# Swapping side chains in a minibinder for a nucleoid-associated protein

The target is a nucleoid-associated protein from a Gracilibacteria bacterium.

Target sequence: MDLSQAGKLMKLQQDAMKIKKELENTIIEAEVGGLVISVNGEMKVEKVEFETLDLIPGLSQSQKEALEKAILESVNKGVKKSQELASEKMQGVMGQMGLNIPGMS

Starting binder: SEAEADTLLELLVQLAGGIAERGPSPGSELILDIVLNAAYDAAEEASREGRREAVAAARRQRAGTDDEDFKAVYDDFIAAVEELDS

Co-folded model of the target and the binder:
């Protein structure tokens, strides 16, 4: 890779990092029966919260918190694995084709 | 612990039941799938009895819904948990 190509790759990486940061600040919420799940633009779950207990009445505070934590951890574990798999495939394609712009996520 | 995993599994399956009883709404299938995936994670650490009880409850909840997308989510969960004991 010559210096001109290295400079172009550095700029692309800087632009990708700016886009990644903007996605981290984007929040999407889904809600059913008082259960709220908030996901950011990187597909990371930011919050799992029972605003009401309509779906499962009678929970203690500790049971509520344990459920919120378990759901949060499970989703983020699965999302992290999917992102790692996608990144590995992207690196394979980039290696085969030389310099390509990662634009898929 | 196995006892903590049994309790978590039971509660997560109860939560899934509550979601399914309300019927389909925007986002409900996604949230049902998320909750049952968390239930599967607990099932990996649960007792065989806890897993068997969870599958029985999930089968009853599946039988109680007419929504084909809900049925598919339950079928995936049931198959995955049963495979842990095979």
């Amino acid at each position: 890779m010559d210096l001109s190509q290295a400079g172009k790759l550095m700029k692309l990486q800087q632009d990708a990092m700016k886009i990644k940061k903007e996605l981290e600040n984007t929040i999407i919420e889904a809600e059913v029966g008082g259960l709220v799940i908030s996901v950011n633009g990187e597909m990371k779950v930011e919050k799992v919260e029972f605003e009401t207990l309509d779906l499962i009445p009678g929970l203690s505070q500790s049971q509520k918190e344990a459920l919120e934590k378990a759901i949060l951890e499970s989703v983020n574990k699965g999302v992290k694995k999917s992102q790692e798999l996608a990144s590995e495939k992207m690196q394979g394609v980039m290696g085969q084709m030389g310099l390509n712009i990662p634009g898929m996520s | 612990s196995e006892a903590e995993a049994d309790t978590l599994l039971e509660l997560l399956v109860q939560l899934a039941g509550g979601i399914a009883e309300r019927g389909p709404s925007p986002g409900s299938e996604l949230i049902l799938d998320i909750v049952l995936n968390a239930a599967y994670d607990a099932a990996e650490e649960a007792s065989r009895e806890g897993r068997r009880e969870a599958v029985a409850a999930a089968r009853r909840q599946r039988a109680g819904t007419d929504d084909e997308d809900f049925k598919a989510v339950y079928d995936d969960f049931i198959a995955a948990v049963e495979e842990l004991d095979s």

None of these binders has been made or tested, so every structure and outcome is a computed prediction.

## 1. Glu2 to Phe

Does swapping the binder's Glu2 to Phe damage predicted binding?

Result: It doesn't; predicted binding is stable. Neither side chain makes lasting contact with the target from this loop. The starting design remains the parent, the best so far, on which each new candidate is built.

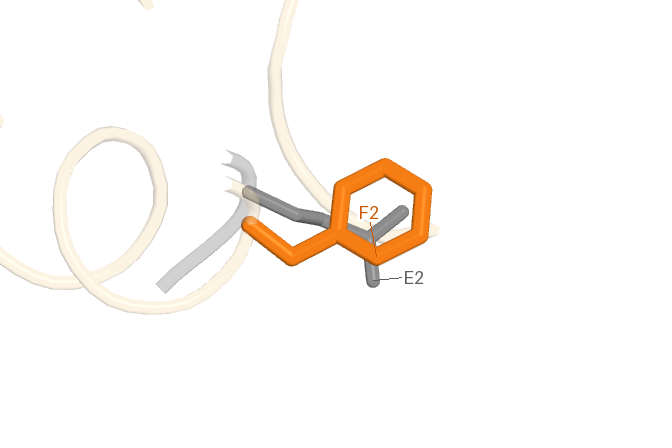
Glu2 to Phe, old side chain gray and new orange, with no target residue (otherwise blue) near enough to draw. Throughout, dashed lines are the polar contacts of just the one model drawn; the description keeps to bonds found in a majority of the models.

## 2. Leu8 to Trp and Val35 to Glu

Do Leu8 to Trp and Val35 to Glu together improve modelled binding?

Result: No, they bring a large predicted regression. In the parent, Leu8 rests on the target's Ala66 and Ala70, while Val35 grazes its Leu35 and Ile71. The candidate cannot be placed reliably. Excess bulk or a charge beside nonpolar residues could be responsible.

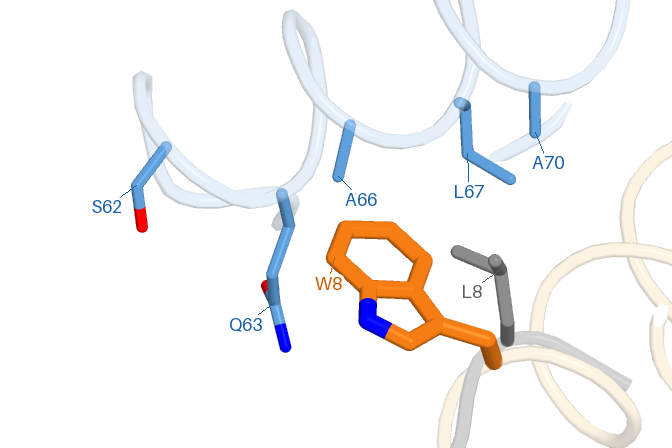
Leu8 to Trp, overlaid on the parent's pose near target Ala66, Leu67 and Ala70.

## 3. Leu8 to Val

Does Leu8 to Val leave predicted affinity intact?

Result: Yes, it is essentially intact. The shorter valine only brushes target Ala66, Leu67 and Ala70, suggesting that close packing at this spot on the binder's first helix is dispensable. With no gain, the parent stays.

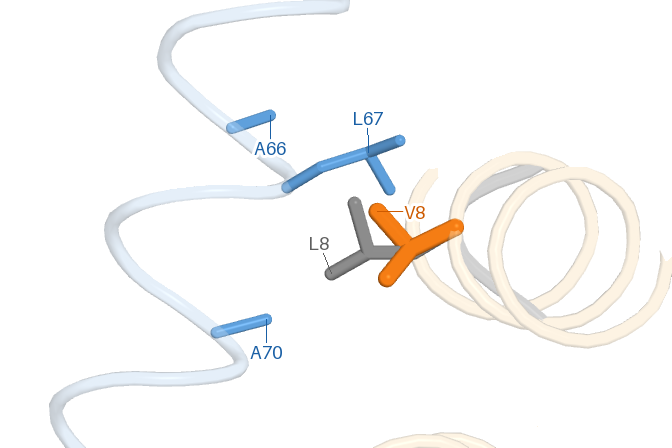
Leu8 to Val beside target Ala66, Leu67 and Ala70, with the parent overlaid on the new pose.

## 4. Asn37 to Thr and Gly50 to Glu

Do Asn37 to Thr and Gly50 to Glu harm computed binding?

Result: They don't; computed binding improves. On the binder's second helix, Asn37 scarcely reaches target Ser74, whereas Thr37 forms a backbone hydrogen bond with it. Position 50, in the third helix, has no steady target contact either way, though glutamate generally suits a helix better than glycine. Either swap could supply the gain, and both pass into the new parent.

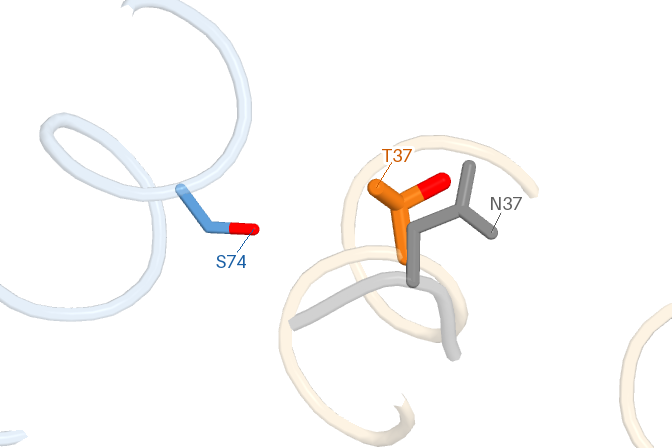
Asn37 to Thr beside target Ser74.

## 5. Ile31 to Ala

Is Ile31 to Ala an improvement in predicted binding?

Result: No, the prediction is a regression, and the parent stays. Binder Ile31 lies against Ala30, Glu31, Val32 and Ile37 on the target's strands. Alanine keeps only faint contact with Val32 and Ile37, and is probably too small to cover this surface.

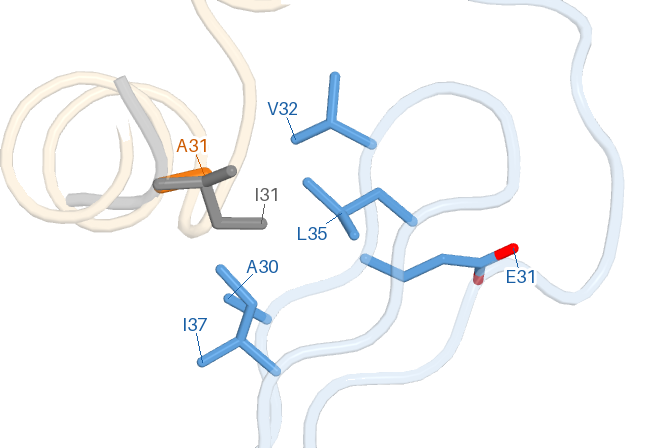
Ile31 to Ala near target Ala30, Glu31, Val32 and Ile37.

## 6. Leu15 to Phe and Arg22 to Tyr

Does expected affinity survive Leu15 to Phe with Arg22 to Tyr?

Result: No, expected affinity drops sharply. The parent's Leu15 nestles among target Leu35, Phe50, Leu55 and Ile56, and its Arg22 lies against target Gly33 and Leu55. No dependable bound arrangement emerges for the candidate. The rigid rings may fit poorly, but this pairing cannot separate their effects.

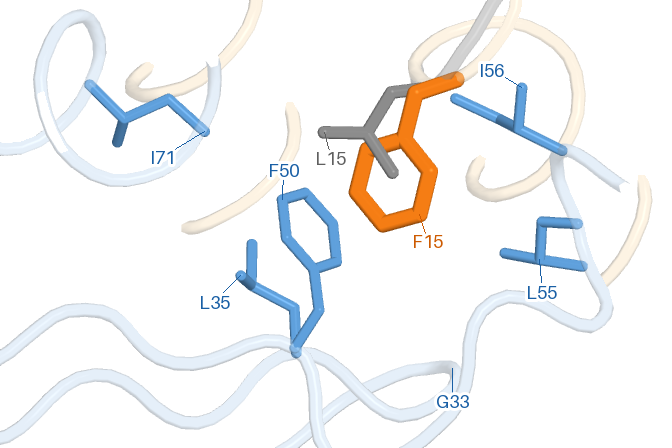
Leu15 to Phe among target Leu35, Phe50, Leu55 and Ile56.

## 7. Leu15 to Trp

Does Leu15 to Trp damage modelled binding?

Result: It does; modelled binding suffers badly. This swap alone leaves the binder without a convincing position on the target. Tryptophan is hydrophobic but far larger than leucine, so the pocket around target Phe50 seems to select for size and shape too.

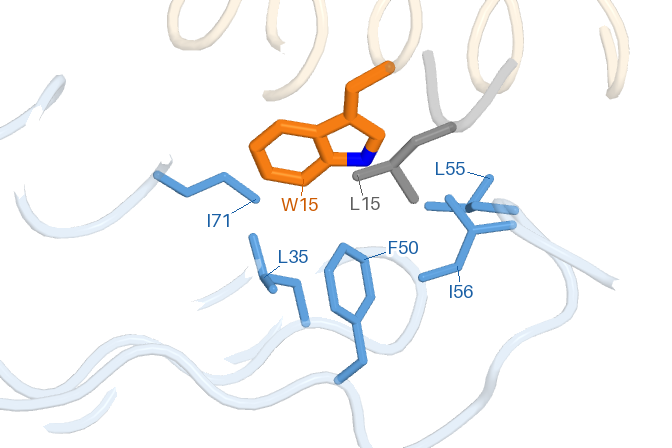
Leu15 to Trp among target Leu35, Phe50, Leu55 and Ile56.

## 8. Ile34 to Thr and Ala38 to Arg

Does combining Ile34 to Thr with Ala38 to Arg improve predicted binding?

Result: No, it is predicted to be far worse. In the parent, Ile34 meets target Ile37 and Val75, and Ala38 sits against target Ile71. The candidate's placement is uncertain. Threonine offers less nonpolar surface and arginine adds bulk and charge, so either might spoil the fit.

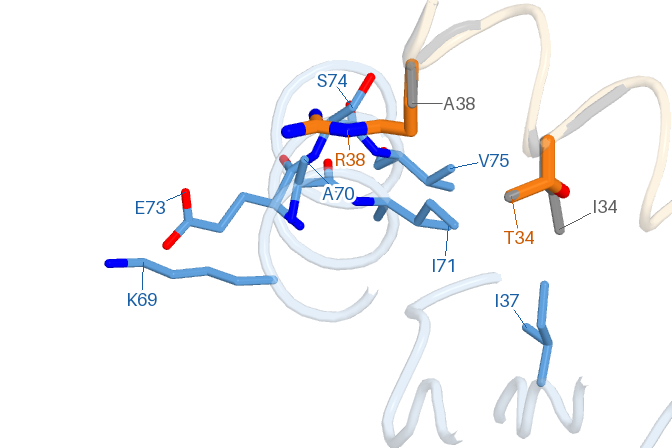
Ile34 to Thr and Ala38 to Arg, overlaid on the parent's pose near target Ile37, Ile71 and Val75.

## 9. Ala38 to Glu

Does Ala38 to Glu preserve computed affinity?

Result: No, computed affinity falls steeply. Glutamate keeps the contact with target Ile71, reaches Ala70 and Ser74, and hydrogen bonds to that serine. Elsewhere, binder Leu15 loses target Ile56. Crowding a charge against a largely nonpolar helix face plausibly costs more than the new contacts return.

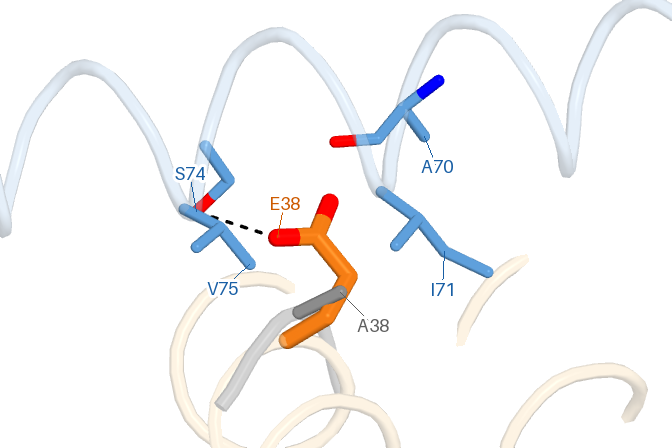
Ala38 to Glu against target Ala70, Ile71 and Ser74.

## 10. Ile34 to Met

Does Ile34 to Met weaken predicted binding?

Result: It doesn't; predicted binding improves greatly. Methionine retains isoleucine's contacts with target Ile37 and Val75 and extends to Val45, while binder Thr37 now packs against target Ser74. The longer, flexible chain appears to fill hydrophobic space that branched isoleucine cannot reach. This candidate becomes the parent.

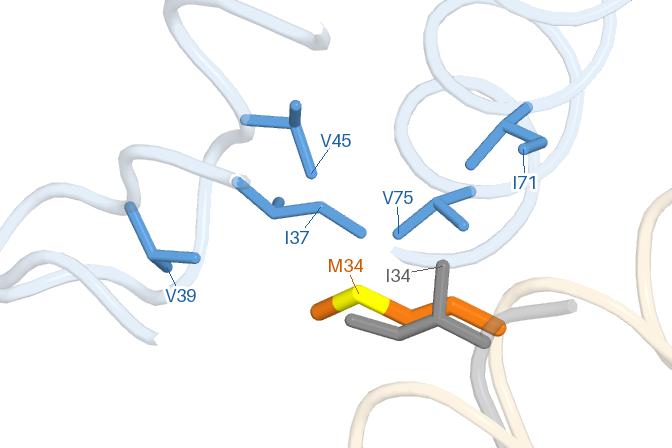
Ile34 to Met among target Ile37, Val45 and Val75.

## 11. Leu11 to Lys and Leu15 to Asp

Is modelled binding better with Leu11 to Lys and Leu15 to Asp?

Result: No, it is much worse in the model, and the parent stands. Binder Leu11 normally touches target Ile56, Gln63 and Leu67, next to the pocket holding Leu15. With both charged, no reliable complex is predicted. The cost of taking charged groups out of water is a likely cause, though neither swap is isolated.

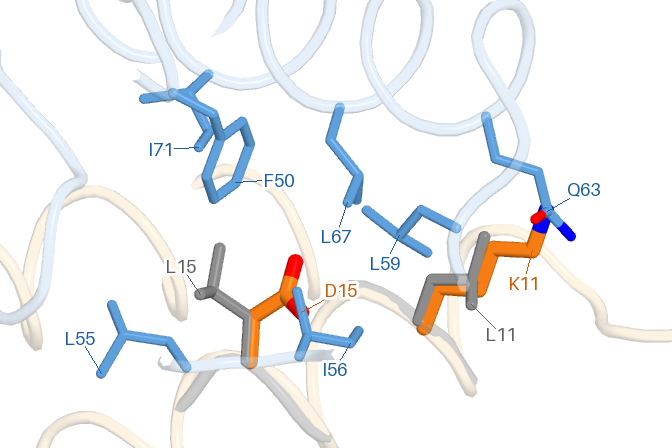
Leu11 to Lys and Leu15 to Asp, overlaid on the parent's pose near target Phe50, Ile56 and Leu67.

## 12. Met34 to Ile and Gly64 to Glu

Do Met34 to Ile and Gly64 to Glu leave predicted affinity intact?

Result: No, predicted affinity drops heavily. Binder position 34 loses target Val45, and the binder's Leu8 and Thr37 lose their packing against target Leu67 and Ser74, respectively. Position 64, in the third helix, has no lasting target contact before or after. Candidate 10 points to the loss of methionine as the cause, although Glu64 may contribute.

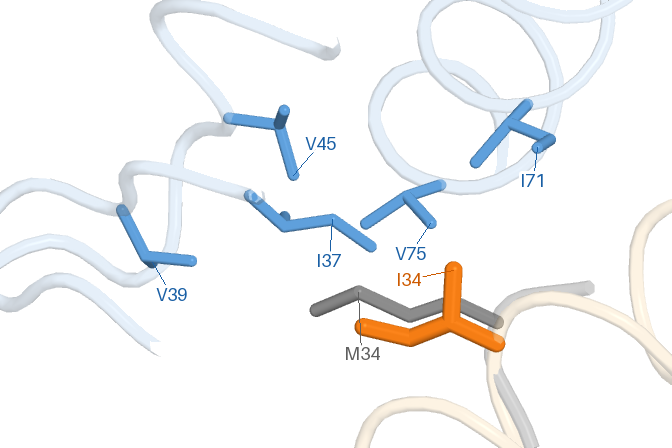
Met34 to Ile among target Ile37, Val45 and Val75.

## 13. Leu11 to Asn

Does Leu11 to Asn damage computed binding?

Result: It doesn't; computed binding holds steady. Asparagine gives up target Gln63 but still meets Ile56 and Leu67, so this position seems not to require a hydrophobic side chain. The parent is kept.

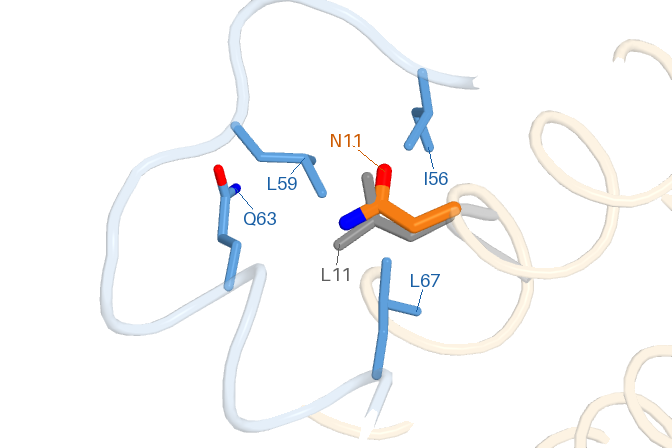
Leu11 to Asn near target Ile56, Gln63 and Leu67.

## 14. Leu12 to Ile

Does Leu12 to Ile represent an improvement in predicted binding?

Result: No; the prediction is about the same. Isoleucine keeps target Leu67 but loses Ile71, and binder Leu8 slips off Leu67. These losses appear affordable with a similar hydrophobic residue in place. The parent retains Leu12.

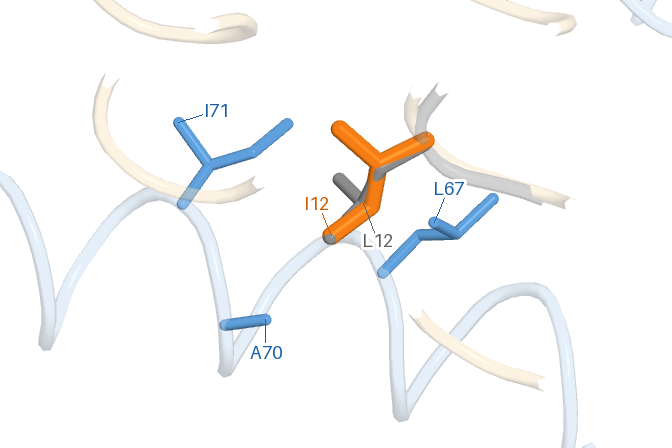
Leu12 to Ile near target Leu67, Ala70 and Ile71.

## 15. Leu15 to Gln

Is expected affinity maintained after Leu15 to Gln?

Result: No, a large drop is expected. The binder shifts, and glutamine leaves target Leu35, Phe50 and Leu55 to lie against Ile56, Leu59 and Leu67. Binder Leu8, Leu11 and Leu12 all lose packing. A new hydrogen bond from binder Arg22 to the backbone of target Leu55, plus extra packing by binder Ile31, fails to compensate. A polar amide apparently suits this hydrophobic pocket poorly.

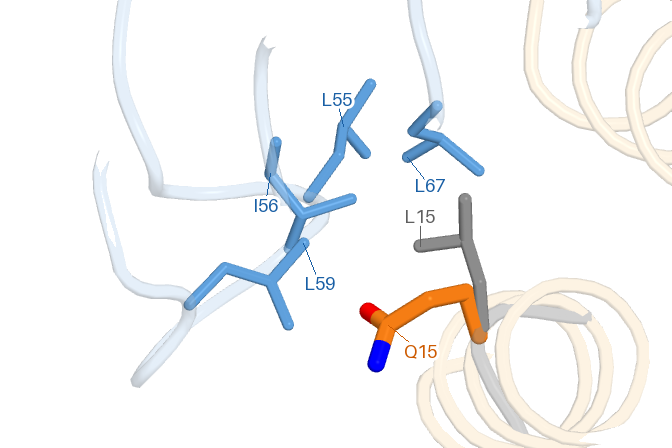
Leu15 to Gln near target Leu55, Ile56, Leu59 and Leu67, with the parent overlaid on the new pose.

## 16. Leu11 to Gln

Does Leu11 to Gln impair modelled binding?

Result: It doesn't; modelled binding is stable. Like asparagine, glutamine holds target Ile56 and Leu67 and lets go of Gln63. Binder Leu8 also loses target Leu67 and Ala70, again suggesting that its packing is secondary. The parent is unchanged.

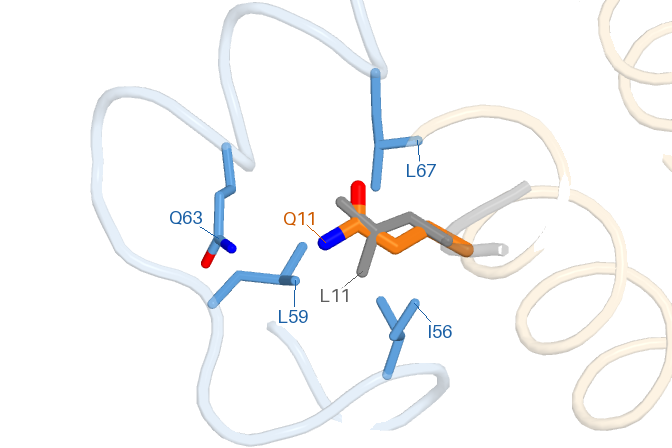
Leu11 to Gln near target Ile56, Gln63 and Leu67.

## 17. Met34 to Arg and Val35 to Ala

Do Met34 to Arg and Val35 to Ala improve computed binding?

Result: No, computed binding regresses severely, with no trustworthy placement on the target. Arginine brings charge to where methionine meets target Ile37, Val45 and Val75, while alanine trims a valine that only skims the target. The arginine is the likelier cause, but that remains an inference.

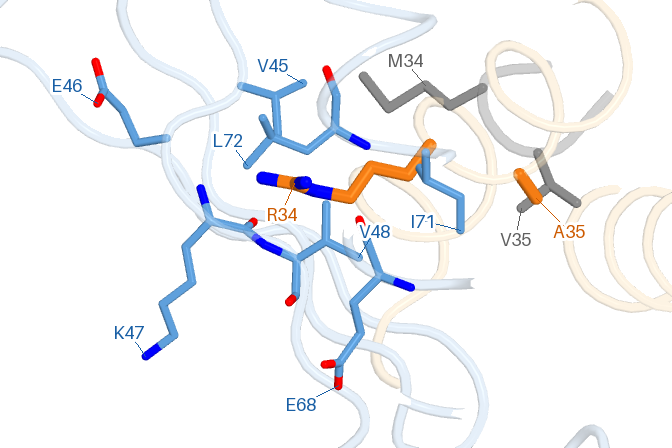
Met34 to Arg and Val35 to Ala, overlaid on the parent's pose near target Val45, Val48 and Ile71.

## 18. Gly18 to Gln and Ser28 to Met

Do Gly18 to Gln and Ser28 to Met leave predicted affinity intact?

Result: No, predicted affinity drops. Both swaps firm up glancing contacts, Gln18 with target Leu55 and Met28 with target Val32, and binder Ala38 gains target Ala70. However, binder Ile19 loses that same Leu55 and Val32, and binder Leu11 loses target Ile56. The larger side chains may displace existing packing. Neither is carried forward.

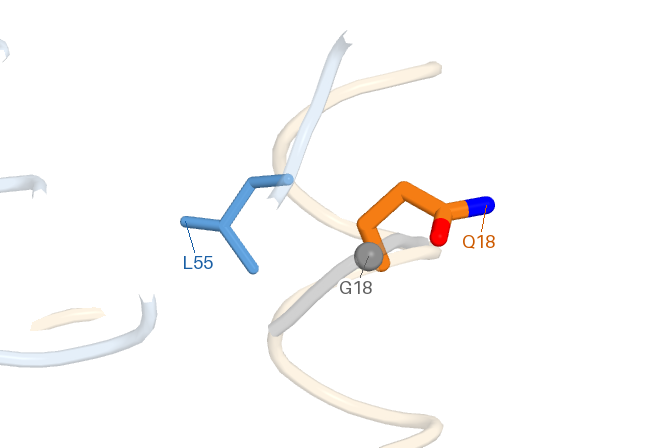
Gly18 to Gln beside target Leu55.

## What this target wants from a binder

The best design is candidate 10, which carries Ile34 to Met, Asn37 to Thr and Gly50 to Glu. Its complex is modelled with confidence, and its predicted binding is far better than the starting design's.

Final binder: SEAEADTLLELLVQLAGGIAERGPSPGSELILDMVLTAAYDAAEEASREERREAVAAARRQRAGTDDEDFKAVYDDFIAAVEELDS

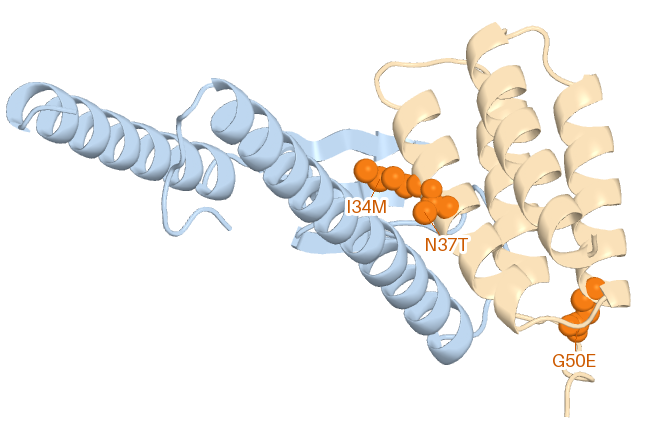
The final complex, target pale blue and binder pale orange, with side chains that differ from the start as orange spheres.

The predictions favor a closely fitted hydrophobic face across two binder helices. On the first, position 15 wants leucine for the pocket of target Leu35, Phe50, Leu55 and Ile56. On the second, position 31 does better with isoleucine than alanine against the target's strands, position 34 prefers methionine reaching target Val45, and position 38 suits a small alanine against target Ile71.

Polar residues border this face. Binder Thr37 meets target Ser74, though its benefit cannot be separated from that of Glu50. Binder Asp41 hydrogen bonds to the same serine and forms a salt bridge with target Lys77, but no swap tests its importance. Binder positions 8, 11 and 12 have some latitude, accepting valine, a neutral amide and isoleucine, respectively, without predicted gain.

The predictions argue against very bulky or polar residues at binder position 15, charges within the hydrophobic core of the interface, and added contacts that come at the expense of existing packing.